Reading a nanobody interface one side chain at a time

A site that surrounds exposed hydrophobic side chains with charges of both signs sets a binder two tasks. It must cover the nonpolar surface, and it must do so without leaving nearby polar groups deprived of both water and a partner. The target here, a bacterial methylated-DNA--[protein]-cysteine S-methyltransferase, presented such a site to a 118-residue nanobody. All structures and binding outcomes below were computed, and none was measured.

Target sequence: MTYPSRFTQRVYDAVRLVPRGRVTTYSAVATLVLAPRAARAVGQALRAGKWEPGTVPWHRVINAQGEISFKGDLVRATRQRALLEEEGIAFDEAERVNLDRFGWWG

Starting nanobody: EVQLVESGGGLVQPGRSLTLSCAASGFTISGTVMGWYRQAPGKQRELVAAIKGDRTEYADSVKGRFTISRDNAKNSIYLQMNSLRPEDTALYYCAAFLGEDGEVYEYWGQGTQVTVSS

Numbering runs sequentially along each chain and follows no antibody scheme. In the starting model, target Leu74 lay among binder Val33, Tyr37, Leu47, Ala50 and Phe97. The binder's CDR3 loop covered the same target helix at Val75, Thr78 and Arg79, while CDR2 met target loops around Glu67, Phe70 and Glu95. Each design was made from the best one so far, called the working design, and compared with it. All mutations were in the binder.

The Gly31Ser and Lys52Leu variant was predicted to outperform the starting nanobody in binding, and it became the working design. Lys52 in CDR2 had formed a salt bridge with target Glu95, but it also sat near the positive charge of target Arg81. Leucine kept the packing against target Phe70 and Glu95 without that repulsion, which may have been worth more than the salt bridge. Ser31 in CDR1 only grazed target Arg81 and Glu95, though its share of the gain could not be separated.

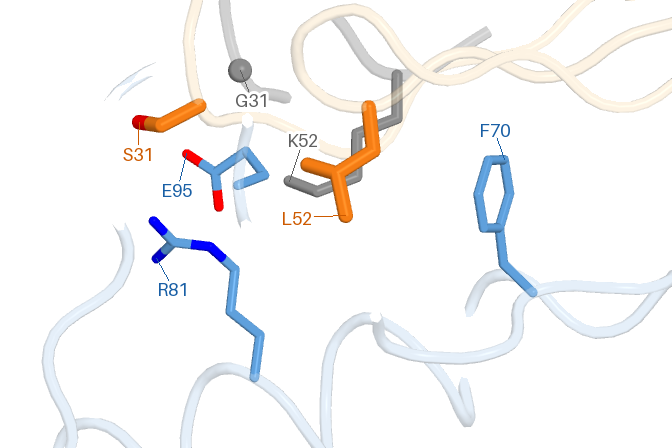
Lys52Leu and Gly31Ser beside target Phe70, Arg81 and Glu95, with old side chains gray, new ones orange and target residues blue. These views use one predicted model apiece and draw its polar contacts as dashes; only those that persist from model to model count as bonds in the text.

Following Val33Asn and Gly102Asp, the binder was expected to bind far less tightly, and no reliable pose emerged. Val33 in CDR1 had rested on target Leu74, and the backbone of Gly102 in CDR3 had hydrogen-bonded to target Arg79. An amide is a poor neighbor for leucine, and replacing glycine restricts a backbone, so either mutation could have been responsible.

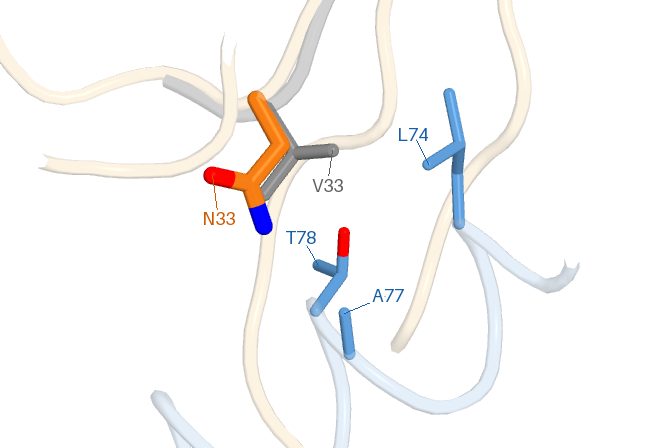
Val33Asn laid onto the earlier design's pose, with target Leu74, Ala77 and Thr78.

With Asp54Glu, Thr56Ile and Phe97Tyr, the binder's modelled engagement with the target was impaired. In CDR2, Glu54 gained contact with target Ala94, and position 56 still only brushed target Phe70. Tyr97 in CDR3 met target Leu74, Val75 and Thr78 as phenylalanine had, while binder Leu47 lost contact with target Gly72. A hydroxyl may have been unwelcome in this largely nonpolar spot, but the design did not isolate it.

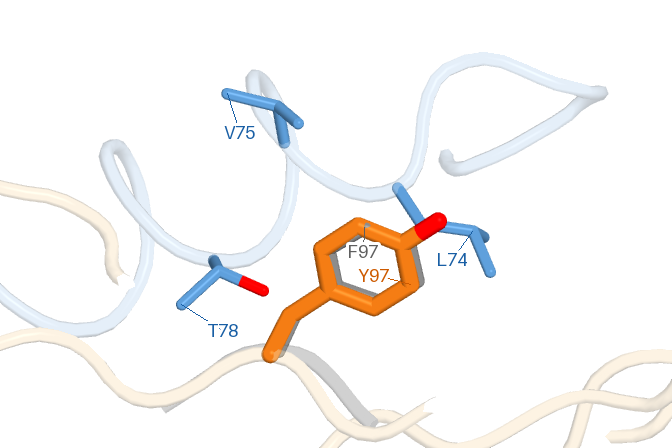
Phe97Tyr with target Leu74, Val75 and Thr78.

In predicted binding, the combination of Ser31Arg, Glu103Tyr and Val104Trp was a large step backward, leaving no dependable pose. Ser31 and Glu103 had made only glancing contacts, whereas Val104 in CDR3 had nestled against target Val75, Thr78 and Arg79. Putting tryptophan where a small side chain had fitted was a plausible cause, though all three positions had grown.

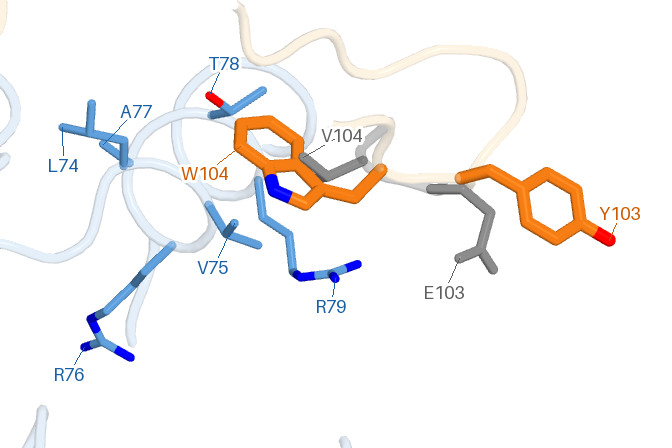
Val104Trp and Glu103Tyr laid onto the earlier design's pose, with target Leu74 through Arg79.

The Val104Asn variant was computed to underperform the working design by a wide margin, and it could not be placed on the target with confidence. Asparagine is close to valine in size, so bulk was an unlikely explanation. More probably, target Val75 and the nonpolar parts of Thr78 and Arg79 offered an amide little in return for the water it would shed.

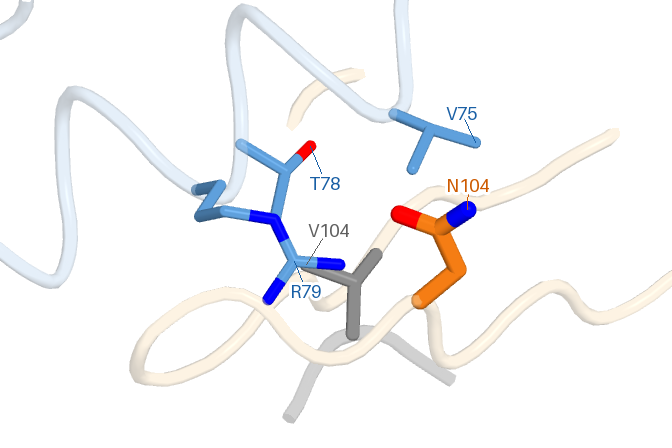
Val104Asn laid onto the earlier design's pose, with target Val75, Thr78 and Arg79.

After Val33Glu and Glu57Met, the binder was predicted to bind less tightly. Glu33 still touched target Leu74, but brought a negative charge near target Glu95. In CDR2, Met57 stayed on target Phe70 and exchanged contact with target Lys71 for Gly72. Both the new repulsion and the removal of a carboxylate near a lysine could have contributed.

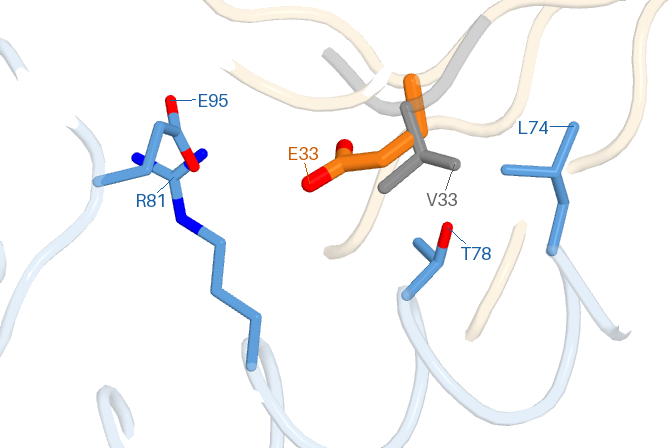
Val33Glu with target Leu74, Thr78, Arg81 and Glu95.

When the binder took on Arg55Thr, its predicted engagement was enhanced, and the mutation joined Ser31 and Leu52 in the working design. Arg55 in CDR2 had made a salt bridge with target Glu67 and a hydrogen bond to the backbone of target Ile68. Threonine gave these up, hydrogen-bonded to Glu67 instead, and still packed against it and target Phe70. Nearby, binder Asp54 gained a backbone-to-backbone hydrogen bond with target Ala94, and binder Glu57 gained a bond to the backbone of target Lys71. The shorter side chain apparently let the whole loop seat better, which is why a mutation should be judged together with its neighbors.

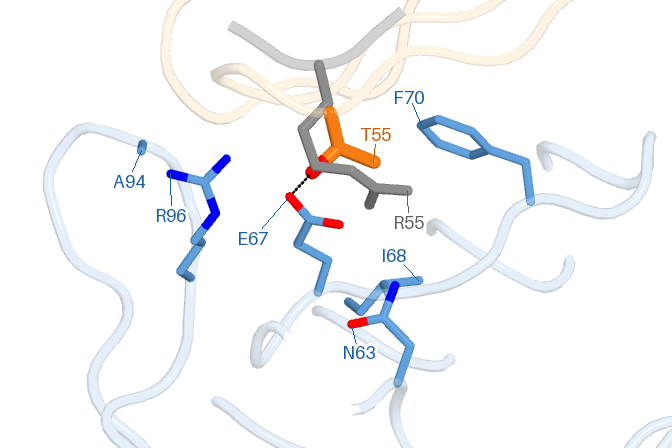
Arg55Thr with target Asn63, Glu67, Ile68, Phe70, Ala94 and Arg96.

In terms of modelled binding, Leu98Val was neither a gain nor a loss, and it was not carried forward. Both side chains at this CDR3 position only skimmed target Thr78, so there was presumably little interface to change.

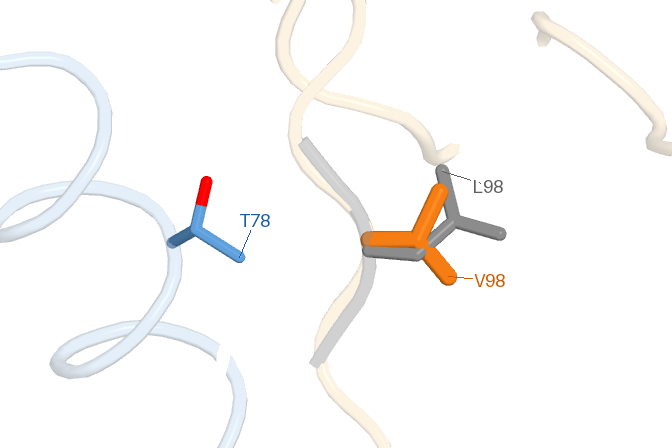
Leu98Val with target Thr78.

The variant carrying Ser31Gly, Asp54Arg and Glu57Asp underperformed the working design in predicted binding. Gly31 made a backbone hydrogen bond to target Arg81. Arg54 kept the backbone bond with target Ala94 but placed its charge near target Arg96. Asp57, a methylene shorter than glutamate, remained on target Phe70 and lost the bond to the Lys71 backbone. The repulsion, the shorter reach or both may have outweighed the new bond.

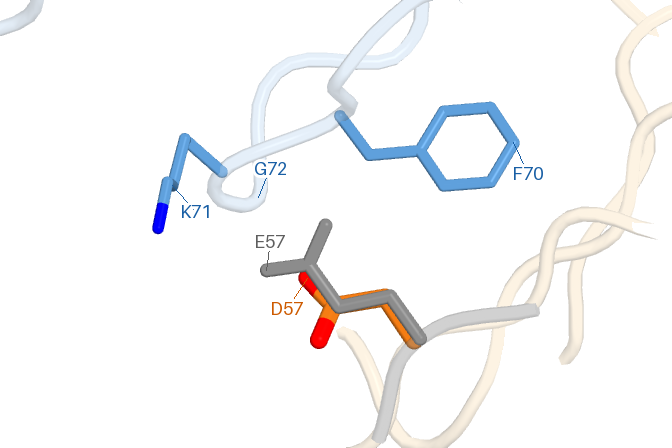
Glu57Asp with target Phe70, Lys71 and Gly72.

Following Val104Gln, the binder was expected to hold the target far less tightly, and its pose became uncertain. Glutamine is longer and more flexible than asparagine, yet it too failed to replace valine against target Val75, Thr78 and Arg79. Together, these single mutations suggested that the patch needed a nonpolar partner.

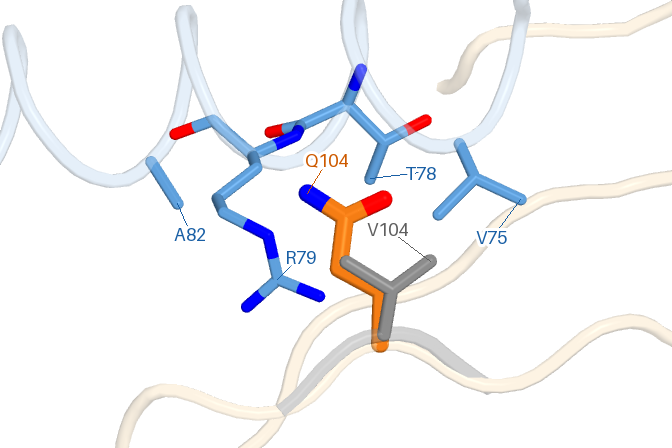
Val104Gln laid onto the earlier design's pose, with target Val75, Thr78, Arg79 and Ala82.

With Leu52Val alone, computed engagement was severely impaired, and no trustworthy pose remained. In the working design, Leu52 reached target Ile68, Phe70, Arg81 and Glu95. Valine is also hydrophobic, but it is shorter and branches closer to the backbone. Since the original lysine had also reached Phe70 and Glu95, length seemed to matter here in addition to nonpolar character.

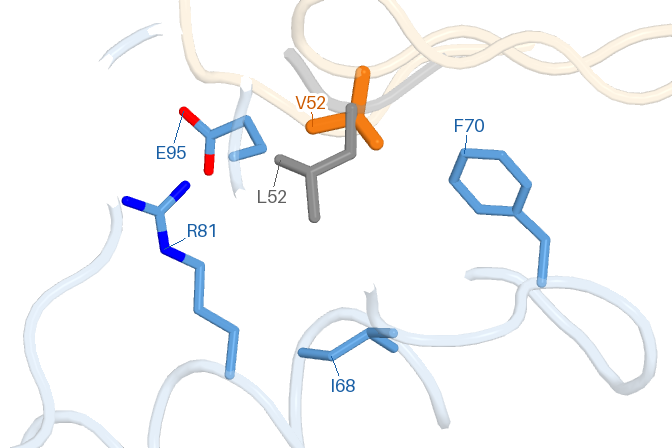
Leu52Val with target Ile68, Phe70, Arg81 and Glu95.

For predicted binding, the set of Ser31Gly, Asp54Arg and Glu57Ile was a long step back from the working design, with no convincing pose. It differed only at position 57 from the earlier Asp57 design, which had suffered less, so the additional loss pointed to isoleucine. That side chain could not reproduce the hydrogen bond from Glu57 to the backbone of target Lys71, and its branched shape may have fitted poorly beside target Phe70.

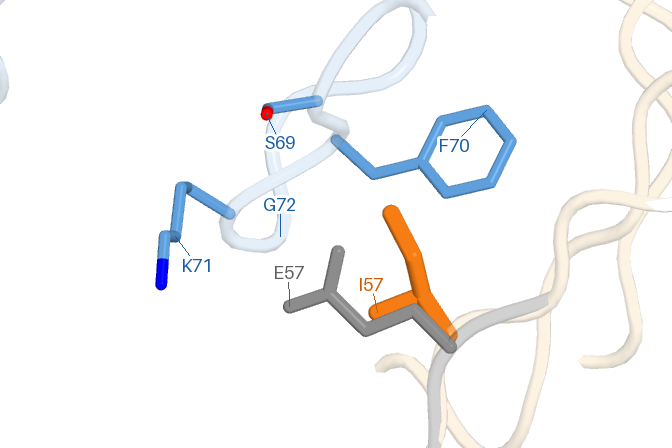
Glu57Ile laid onto the earlier design's pose, with target Ser69, Phe70, Lys71 and Gly72.

The Gly53Thr and Gly99Ile variant was predicted to fall far short of the working design in binding. Both glycines had scarcely met the target. Thr53 in CDR2 now pressed against target Ala94 and Glu95, and Ile99 in CDR3 against target Thr78 and Ala82, but binder Asp54 lost its backbone bond with Ala94. Added bulk at either position may have propped the surfaces apart, so the new contacts were no sign of a better fit.

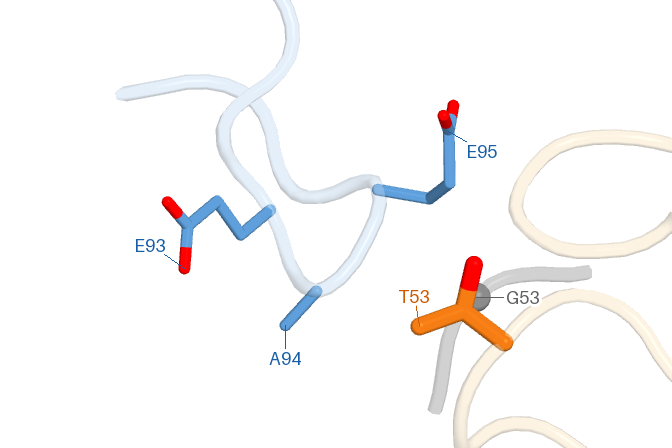
Gly53Thr with target Glu93, Ala94 and Glu95.

After Glu106Thr, the binder was computed to bind much less tightly. Glu106 in CDR3 had lain against target Val75, whereas threonine found no lasting contact. The pose shifted, and binder Thr55 no longer packed against target Glu67. Glu106 may have helped to orient the nanobody, although its modest contact did not explain the size of the loss.

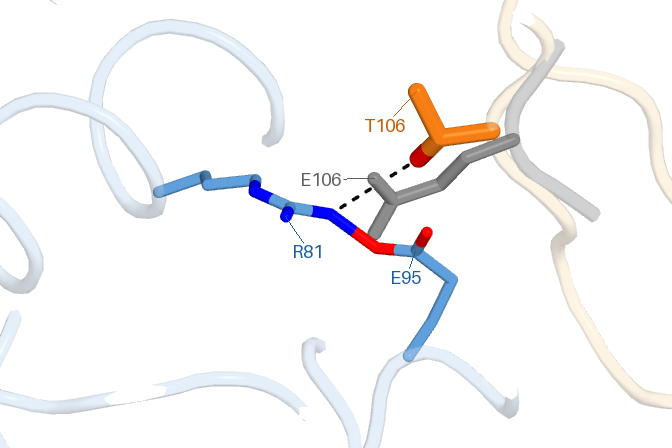
Glu106Thr, with the old binder laid onto the new pose and target Arg81 and Glu95 drawn.

Once the binder took on Ser31Asn and Phe97Leu, its expected engagement was greatly weakened, and no pose could be trusted. Ser31 had been peripheral, while Phe97 had spanned target Leu74, Val75 and Thr78. The likelier cause, though not isolated, was that leucine could not fill the space left by the broad aromatic ring.

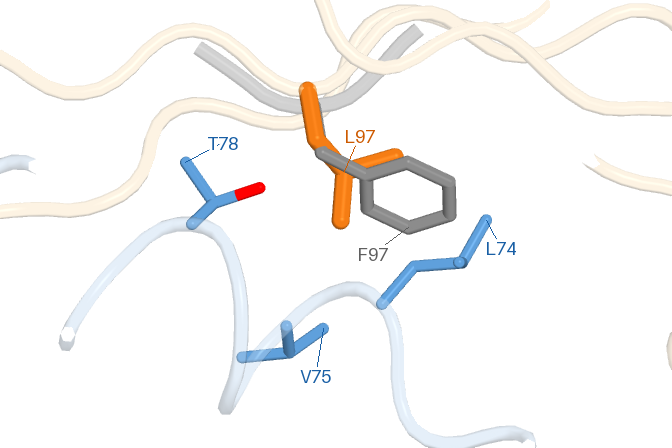
Phe97Leu with target Leu74, Val75 and Thr78.

In modelled binding, Ser31Asp with Thr55Val and Phe97Arg was a major setback, again without a reliable pose. Each mutation had a possible cost. Asp31 would bring a negative charge toward target Glu95, Val55 lacked the hydroxyl that had bonded to target Glu67, and Arg97 would set a charge against target Leu74 and Val75.

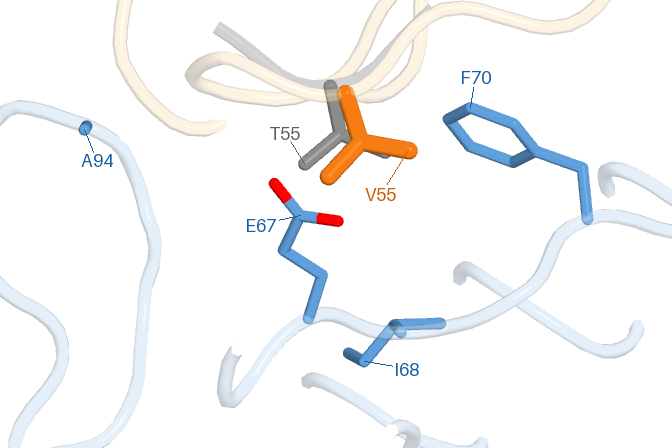
Thr55Val laid onto the earlier design's pose, with target Glu67, Ile68, Phe70 and Ala94.

The Ser31Arg, Thr56Ile and Gly99Ala variant outperformed the working design in predicted binding, and all three mutations were carried forward. Where serine had hardly reached the target, Arg31 formed a salt bridge with target Glu95 and hydrogen bonds to the backbones of target Phe91 and Asp92, despite lying near target Arg81. Ile56 only brushed target Phe70, and Ala99 lightly touched target Thr78 and Ala82. The contacts made arginine the likeliest contributor without proving it. Arg31 and Ile56 had each appeared in a poorer design, a reminder that a losing combination does not condemn all its members.

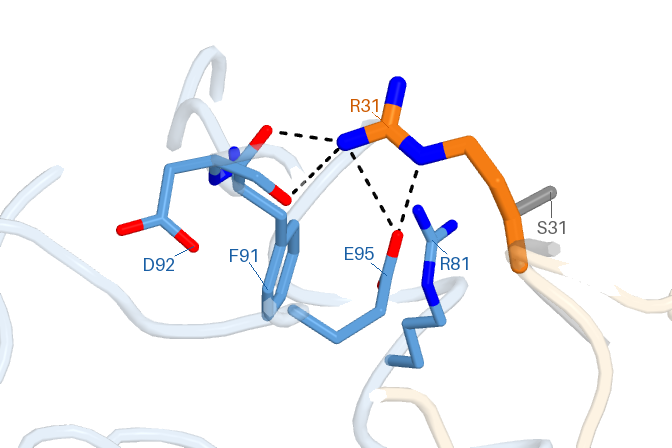
Ser31Arg with target Arg81, Phe91, Asp92 and Glu95.

Following Asp54Met and Val104Tyr, the binder was expected to bind less tightly, and neither mutation was kept. Met54 preserved the packing and backbone bond with target Ala94. Tyr104 retained contact with target Arg79 but lost Val75 and Thr78. This suggested that the large ring could not sit where valine had, although a cost from methionine was not excluded.

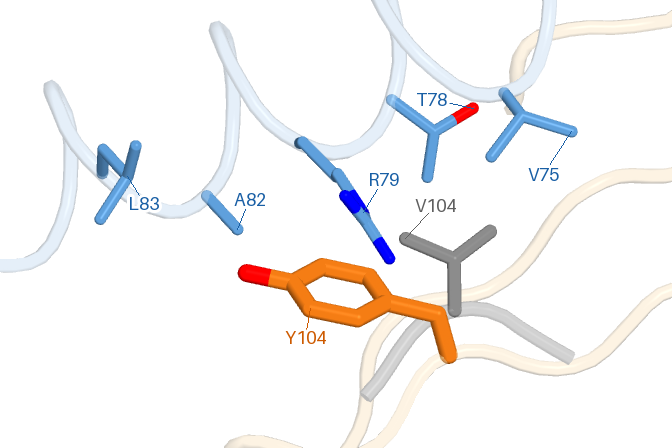
Val104Tyr with target Val75, Thr78, Arg79, Ala82 and Leu83.

The best design in the series differed from the start by Gly31Arg, Lys52Leu, Arg55Thr, Thr56Ile and Gly99Ala. It ranked far above the start in predicted binding, and its interface was modelled with confidence.

Final nanobody: EVQLVESGGGLVQPGRSLTLSCAASGFTISRTVMGWYRQAPGKQRELVAAILGDTIEYADSVKGRFTISRDNAKNSIYLQMNSLRPEDTALYYCAAFLAEDGEVYEYWGQGTQVTVSS

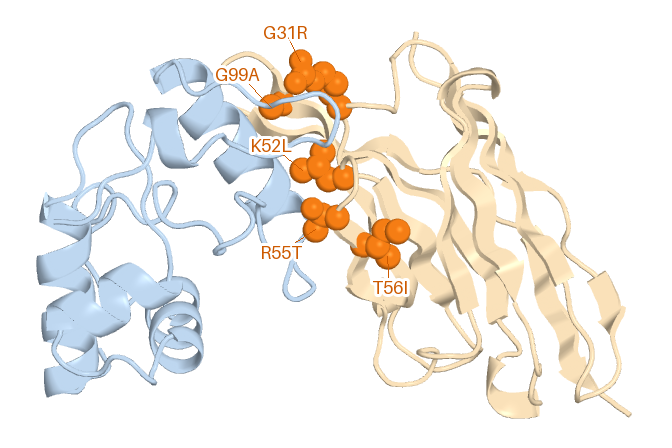
The whole final complex, with the target pale blue, the binder pale orange and the side chains that differ from the start as orange spheres.

Against this target, the predictions favored a closely fitted nonpolar center. Binder Val33, Tyr37, Leu47, Ala50 and Phe97 surrounded target Leu74, and every design that replaced Val33 or Phe97 fared worse, though always with other mutations present. Single mutations gave firmer support to a compact hydrophobic side chain at 104 against target Val75, Thr78 and Arg79, to the reach of leucine at 52 beside target Phe70, and to keeping glutamate at 106.

Around that center, the predictions favored polar groups of suitable length, often paired with the target's backbone. These were a long arginine at 31 for target Phe91, Asp92 and Glu95, a short threonine at 55 for target Glu67, and glutamate at 57 for target Lys71 and Gly72, with the backbone of binder residue 54 left free to meet target Ala94. They argued against amides at 104 and a shorter side chain at 52. With less certainty, they also argued against large rings at 104, polar or charged groups beside target Leu74, bulky additions at 53 and 99, and like charges brought together without compensating bonds.